A lone tryptophan, set in a helix and followed by a glycine, marks the binding site on this target, an archaeal protein of the UPF0147 superfamily. The binder is a 93-residue miniprotein that lays its β-strands across that helix. All structures and effects on binding described here come from computational prediction, not from experiment.

Target sequence: MADNKDLEEKIKQINGQMDMLINDTSVPKNVRGAISEAKEKLNSDGEYTIRVSSAIYNLDSVSNDINLPPQARTMIWGVLSLLESIKEGY

Starting binder: HIEIYFQPLSEDTLAFSMYEETPDGRIENLAEVTKNLKGEYKIHFKARYAYKSGEVIEKRDVIQISKEEKDAIMKNENILMEYALAYQKKALQ

Computed backbone of the complex, before any changes:
Amino acid sequence: MADNKDLEEKIKQINGQMDMLINDTSVPKNVRGAISEAKEKLNSDGEYTIRVSSAIYNLDSVSNDINLPPQARTMIWGVLSLLESIKEGY
Amino acid sequence: HIEIYFQPLSEDTLAFSMYEETPDGRIENLAEVTKNLKGEYKIHFKARYAYKSGEVIEKRDVIQISKEEKDAIMKNENILMEYALAYQKKALQ
């Protein structure tokens, strides 16, 4: 059951977590930039499975950055897992 | 030399992470419980060991759990850590 309302709620949750990371000055600028790009891809036009996959790609590229504070790494993993849960729905 | 974090993201979503430095390298152990669009409750795992030798072992998995188990995890975060520790043991040795 791919309910449009459930999808929109999950995307809203993901956007909120991305915003927290983007505004967190303890997160390196390159990582905040990658998260901002992922958010842009997720919220673009088109098939949302493609949008989700694009967002995952951007986030995965920075998820192992050694300069990433542990709290932020946990949040990025959380966002990646939420994005994966959307793909599982399809 | 061990750091543990819990991140409650919603009433249906909790993230866990553990970071450990060992004599042989670094271990990252990540887990997240959440609800997918089908209404199924899943735990997503990632365990990664980056050895000083340069070798990296990284494993991922997903299991399905009941709503009752999800509710139990949301009431007691340590249950998610127990799942993550069990996965790490299986996945990395």

Each step makes replacements in the parent, the best design up to that point, and is compared with it.

## Step 1: L30V/E32Q

L30V/E32Q is predicted to leave binding about the same, and the parent stays. On strand 3, valine keeps leucine's contact with target W77. Glutamine lies over target G78 and S81 as glutamate does, adding a hydrogen bond to the G78 backbone without evident benefit.

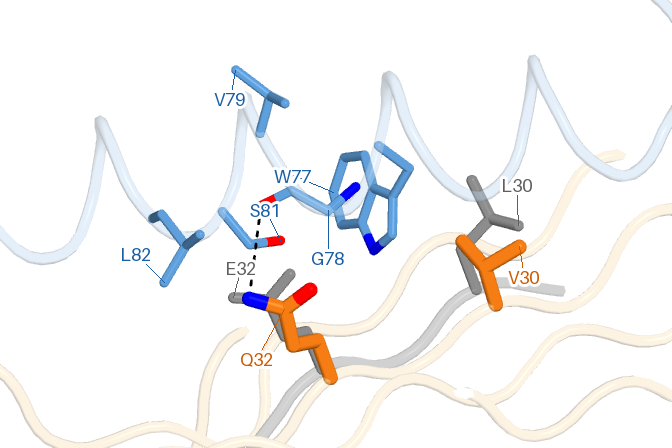
L30V and E32Q near target W77, G78 and S81, with old side chains gray, new ones orange and target residues blue. Only one of the repeated predictions is pictured each time, with dashes for its possible hydrogen bonds; the text counts only contacts that most of the models share.

## Step 2: E3V/E32H

E3V/E32H scores level with the parent and is not kept. Binder position 3 loses only a glancing contact with target P70. Histidine at 32 rests against target W77 and hydrogen-bonds to S81, apparently an even trade for glutamate's contacts.

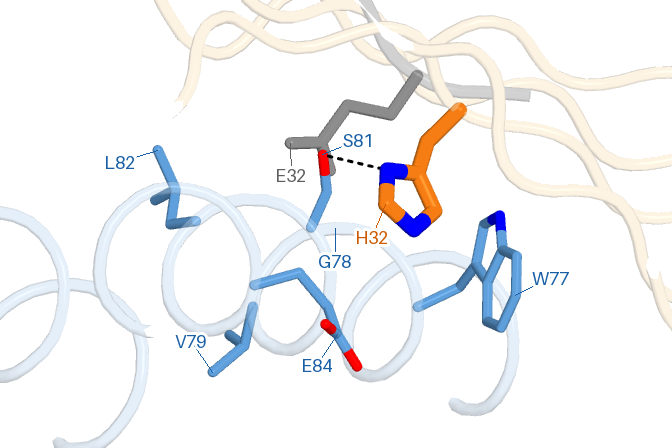
E32H beside target W77, G78 and S81.

## Step 3: Y19H/E32R

Y19H/E32R is predicted to impair binding and is dropped. In the parent, Y19 covers target P70 and R73, while E32 faces G78 and S81. The variant cannot be placed reliably on the target. Arginine may be too bulky so near the helix, though either replacement could be responsible.

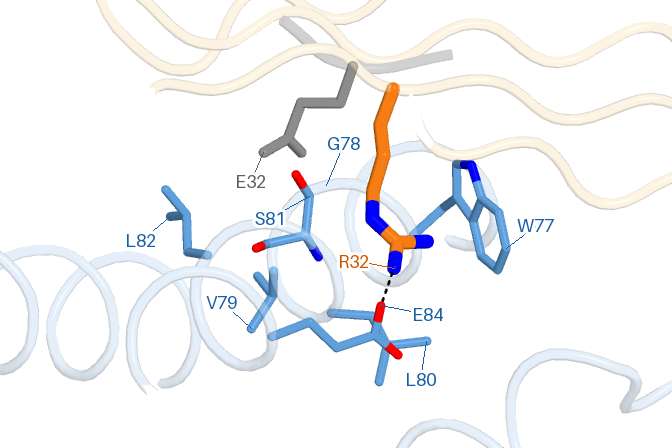
E32R with target W77, G78 and S81.

## Step 4: H44F/V62T

H44F/V62T has little expected effect on affinity and is set aside. On strand 4, phenylalanine exchanges histidine's hydrogen bond to target E88 for packing along S81, E84, S85 and E88, while binder K42 gains a salt bridge to E88. These changes may offset one another. Binder position 62 stays peripheral.

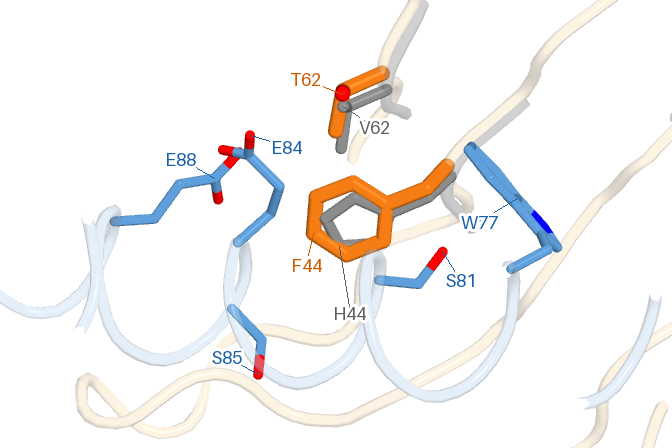
H44F and V62T near target S81, E84, S85 and E88.

## Step 5: E3L/S10Q

In silico, E3L/S10Q matches the parent, which stays. Leucine only grazes target P70, like the glutamate before it. Glutamine reaches target Q13 better than serine does, but the added contact brings no clear advantage.

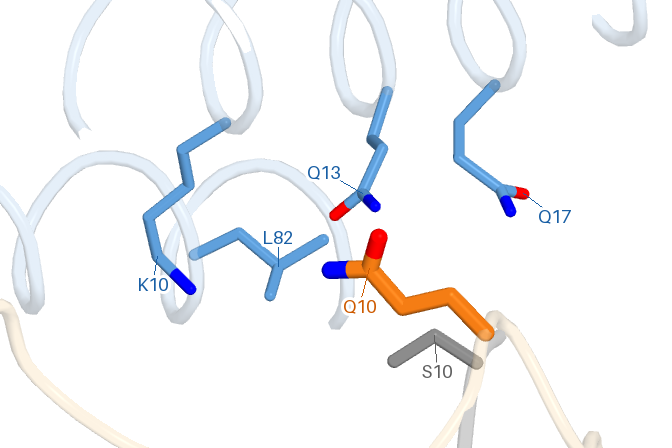
S10Q near target K10, Q13 and Q17.

## Step 6: Q7V/Y19V

Q7V/Y19V is expected to enhance affinity and becomes the parent. Binder position 7 shifts its contact from target M75 to T74, while V19 gives up the tyrosine's packing against P70 and R73. The contacts alone do not explain the gain. Valine's preference for β-strands may help at either position.

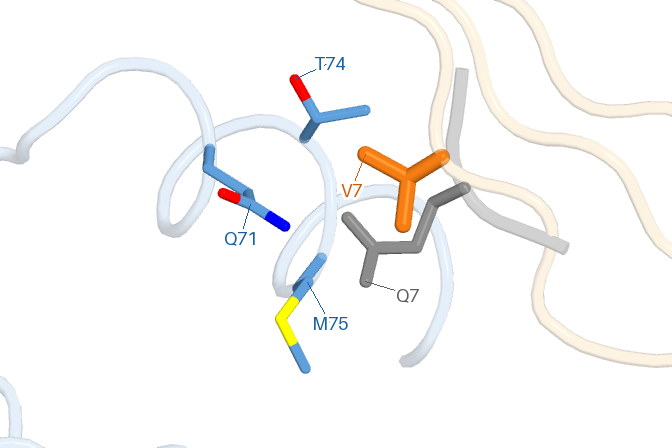
Q7V beside target Q71, T74 and M75.

## Step 7: F45I/K46M

F45I/K46M underperforms in silico and is discarded. Binder position 45 hardly reaches target W77 in either form. Methionine preserves lysine's contact with W77 but loses its hydrogen bond to target N64. That is a plausible cost, since lysine offers both a hydrocarbon stem and a polar tip, but F45I may also matter.

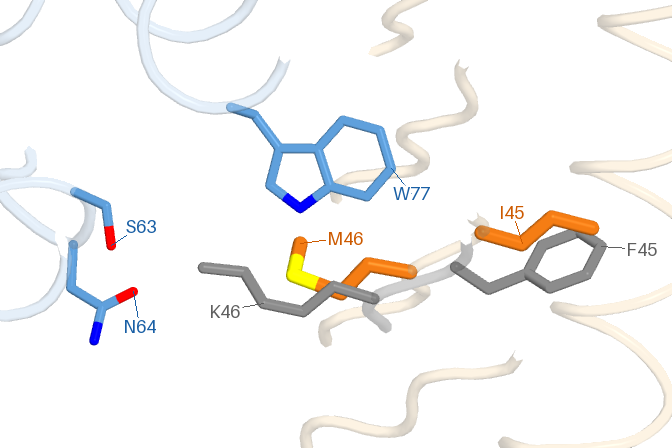
F45I and K46M with target S63, N64 and W77.

## Step 8: N36Q/R48K

N36Q/R48K is expected to be a far weaker binder and is not kept. The parent's N36 meets target S85 and its R48 meets N64, whereas the variant has no dependable modelled complex. Both replacements are conservative, suggesting that exact length or shape matters at one or both positions.

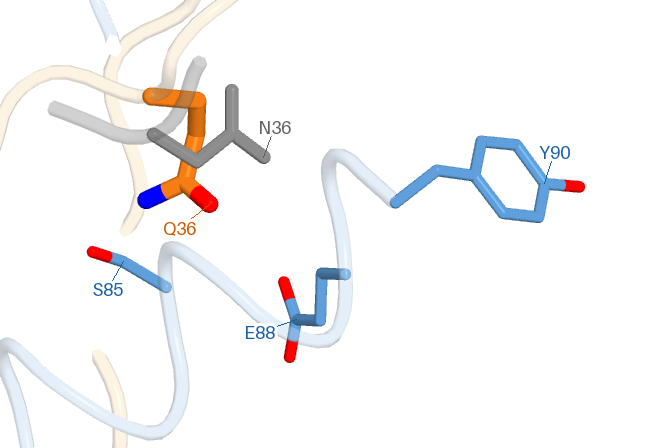
N36Q near target S85, E88 and Y90.

## Step 9: L30K

L30K is predicted to impair binding severely, so leucine stays. It lies against target W77, and with lysine the binder's placement becomes uncertain. Since valine is tolerated in step 1, the likely problem is a charge where the indole ring favors a nonpolar neighbor, perhaps aggravated by nearby target R73.

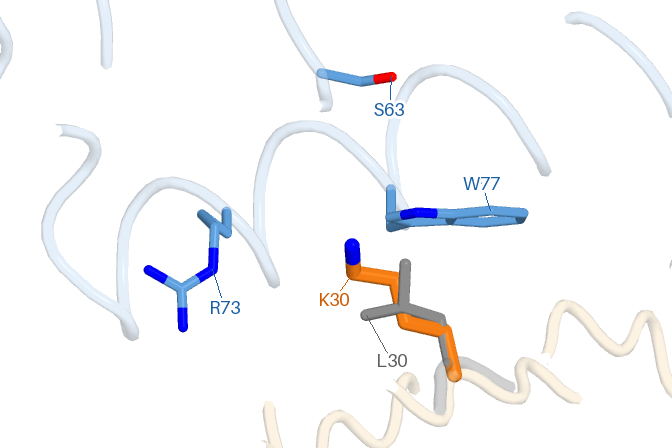
L30K beside target S63, R73 and W77.

## Step 10: L9D/H44N

L9D/H44N scores far below the parent and is dropped. Binder L9 ordinarily touches target Q17 and G78, and H44 spans S81, E84 and E88. No trustworthy arrangement emerges for the variant. Aspartate may be costly to bury, or asparagine too short to reach E88.

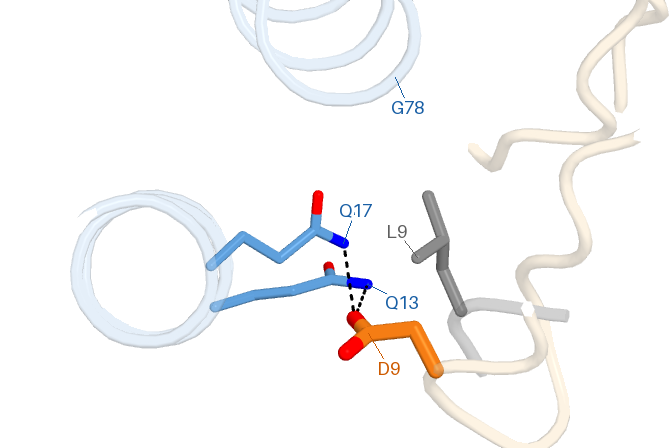
L9D with target Q13, Q17 and G78.

## Step 11: L37N/R48S

L37N/R48S is expected to reduce affinity sharply and is rejected. From a binder loop, L37 nestles among target A2, D6, L7, K10 and I86. The variant's binding mode is unresolved, but polar asparagine probably suits L7 and I86 poorly, and serine may fall short of target N64.

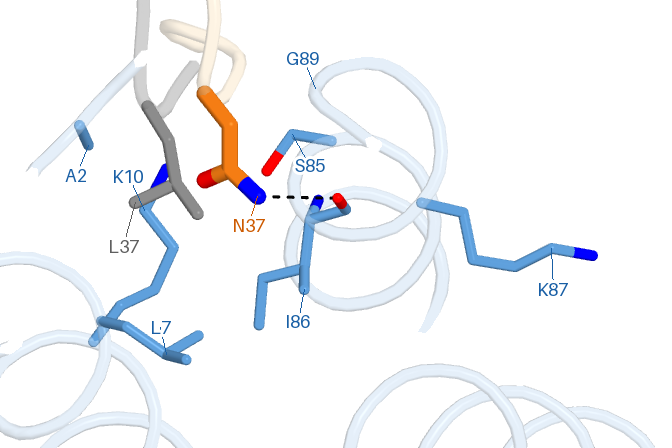
L37N among target A2, L7, K10 and I86.

## Step 12: Y5S/L9S

Y5S/L9S is predicted to improve binding and is carried forward. On strand 1, S5 retains the contact with target P70 and adds a hydrogen bond to T74. S9 replaces leucine's packing with a hydrogen bond to target Q17. Small hydroxyl groups seem to suit these polar partners, although their separate contributions are unknown. Elsewhere, binder L30 gains contact with R73 and H44 a backbone hydrogen bond with W77.

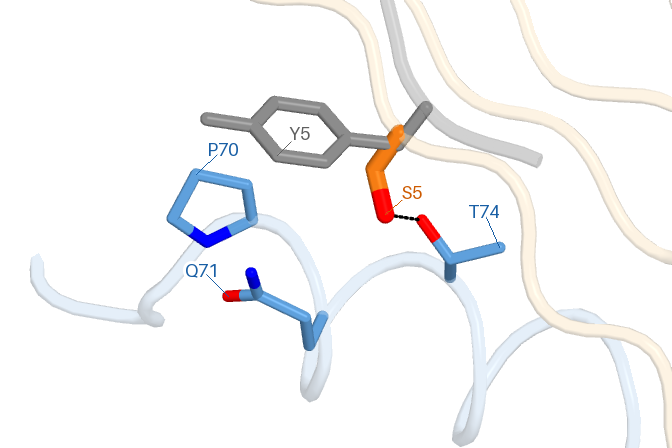
Y5S beside target P70, Q71 and T74.

## Step 13: S5Y/R48Q

S5Y/R48Q underperforms heavily in silico, and the parent stands. The restored tyrosine leans on target Q71 and forfeits the T74 hydrogen bond, while glutamine scarcely reaches target N64. The new L30 and H44 contacts also disappear. R48 replacements accompany large losses in steps 8 and 11 too, which suggests, without isolating it, a role for arginine.

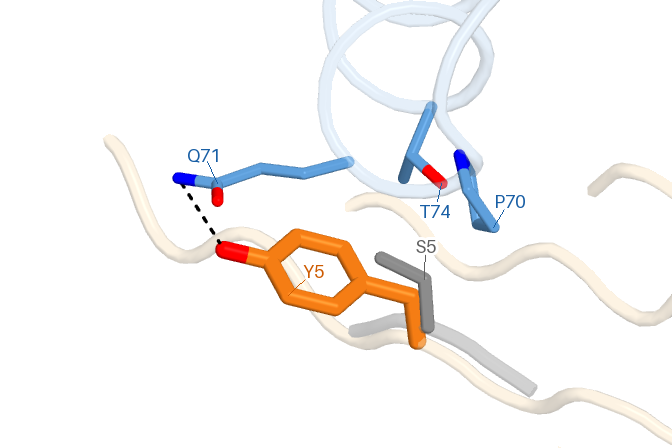
S5Y with target P70, Q71 and T74.

## Step 14: F45M

F45M leaves predicted affinity essentially unchanged and is not adopted. Both side chains merely brush target W77, so this position appears to contribute little directly.

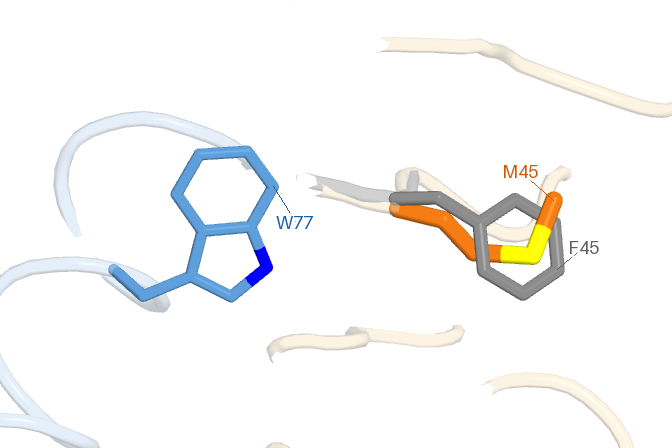
F45M near target W77.

## Step 15: E3D/R26E

E3D/R26E is expected to be a much weaker binder and is discarded. Aspartate maintains the contact with target P70. Glutamate at 26 turns a like-charge pairing with target R73 into a salt bridge, yet loses arginine's contact with I66, and binder L30 parts from R73. Lost packing may outweigh the better charge match, though E3D could share the blame.

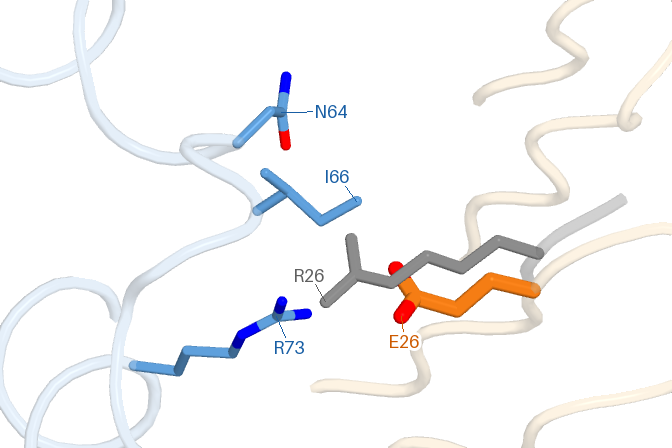
R26E near target N64, I66 and R73.

## Step 16: E32A

E32A outperforms the parent by a wide margin in silico and replaces it. Glutamate presses against target G78 and S81, whereas alanine only skims them. Binder T13 now engages target Q13 and L82, and T34 meets S81. Glutamine and histidine at 32 remove the charge without a gain in their paired steps, so small size is probably what helps, letting neighboring positions settle against the helix.

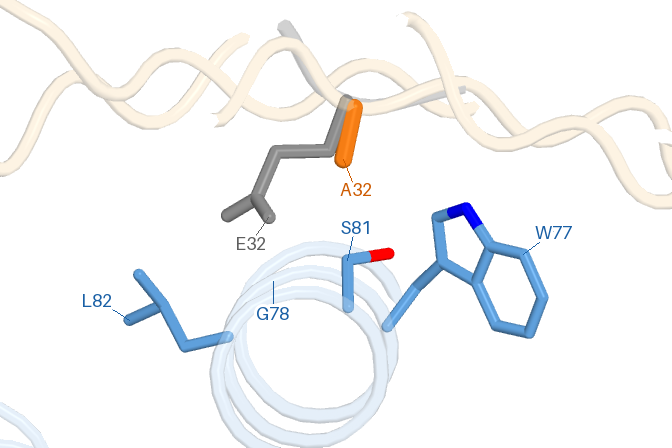
E32A facing target W77, G78, S81 and L82.

## Step 17: H44R

With H44R, predicted binding is about the same, and histidine is retained. Arginine keeps the backbone hydrogen bond with target W77 and converts the hydrogen bond to E88 into a salt bridge, joined by another from binder K42. Reduced packing against W77 and loss of binder S9's bond to Q17 may cancel the benefit.

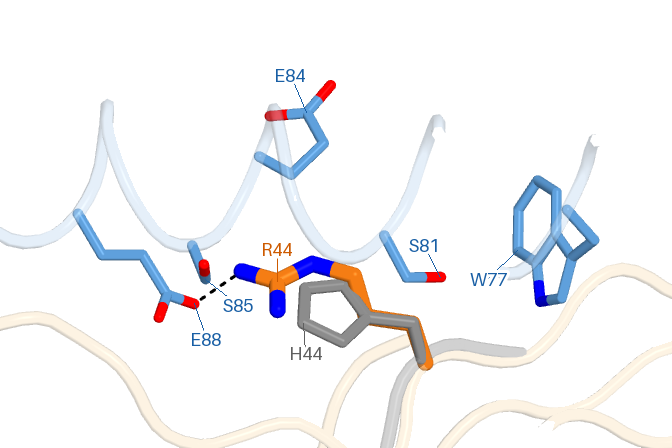
H44R with target W77, S81, E84 and E88.

## The resulting design

The best design comes from step 16. It carries Y5S/Q7V/L9S/Y19V/E32A, scores far above the start and has a confidently predicted interface.

Final binder: HIEISFVPSSEDTLAFSMVEETPDGRIENLAAVTKNLKGEYKIHFKARYAYKSGEVIEKRDVIQISKEEKDAIMKNENILMEYALAYQKKALQ

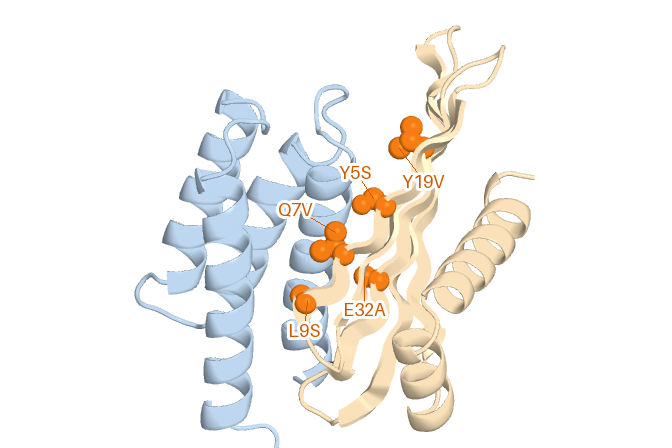
The final complex, with the target pale blue, the binder pale orange and side chains that differ from the start as orange spheres.

## What the target wants

The predictions favor nonpolar cover for target W77 and clearance beside it. Binder L30 and the stems of K46 and R60 surround the tryptophan, while the tip of K46 bonds to target S63 and N64 and that of R60 pairs with D60. Opposite target G78 and S81, position 32 does best as alanine. Single replacements give the firmest evidence for L30 and A32.

Paired replacements point to small side chains on strand 1: serines at 5 and 9 to hydrogen-bond with target T74 and Q17, and valine at 7, accompanied by valine at 19 on strand 2. They also support keeping hydrophobic L37 against target L7 and I86, N36 by S85 and E88, and R48 by N64. Binder position 44 accepts histidine, phenylalanine or arginine.

The predictions argue against lysine at 30 and bulk at 32 and, less certainly, against acidic residues at 9 or 26 or losing the polar tip at 46. An added salt bridge or hydrogen bond does not by itself signal better predicted binding.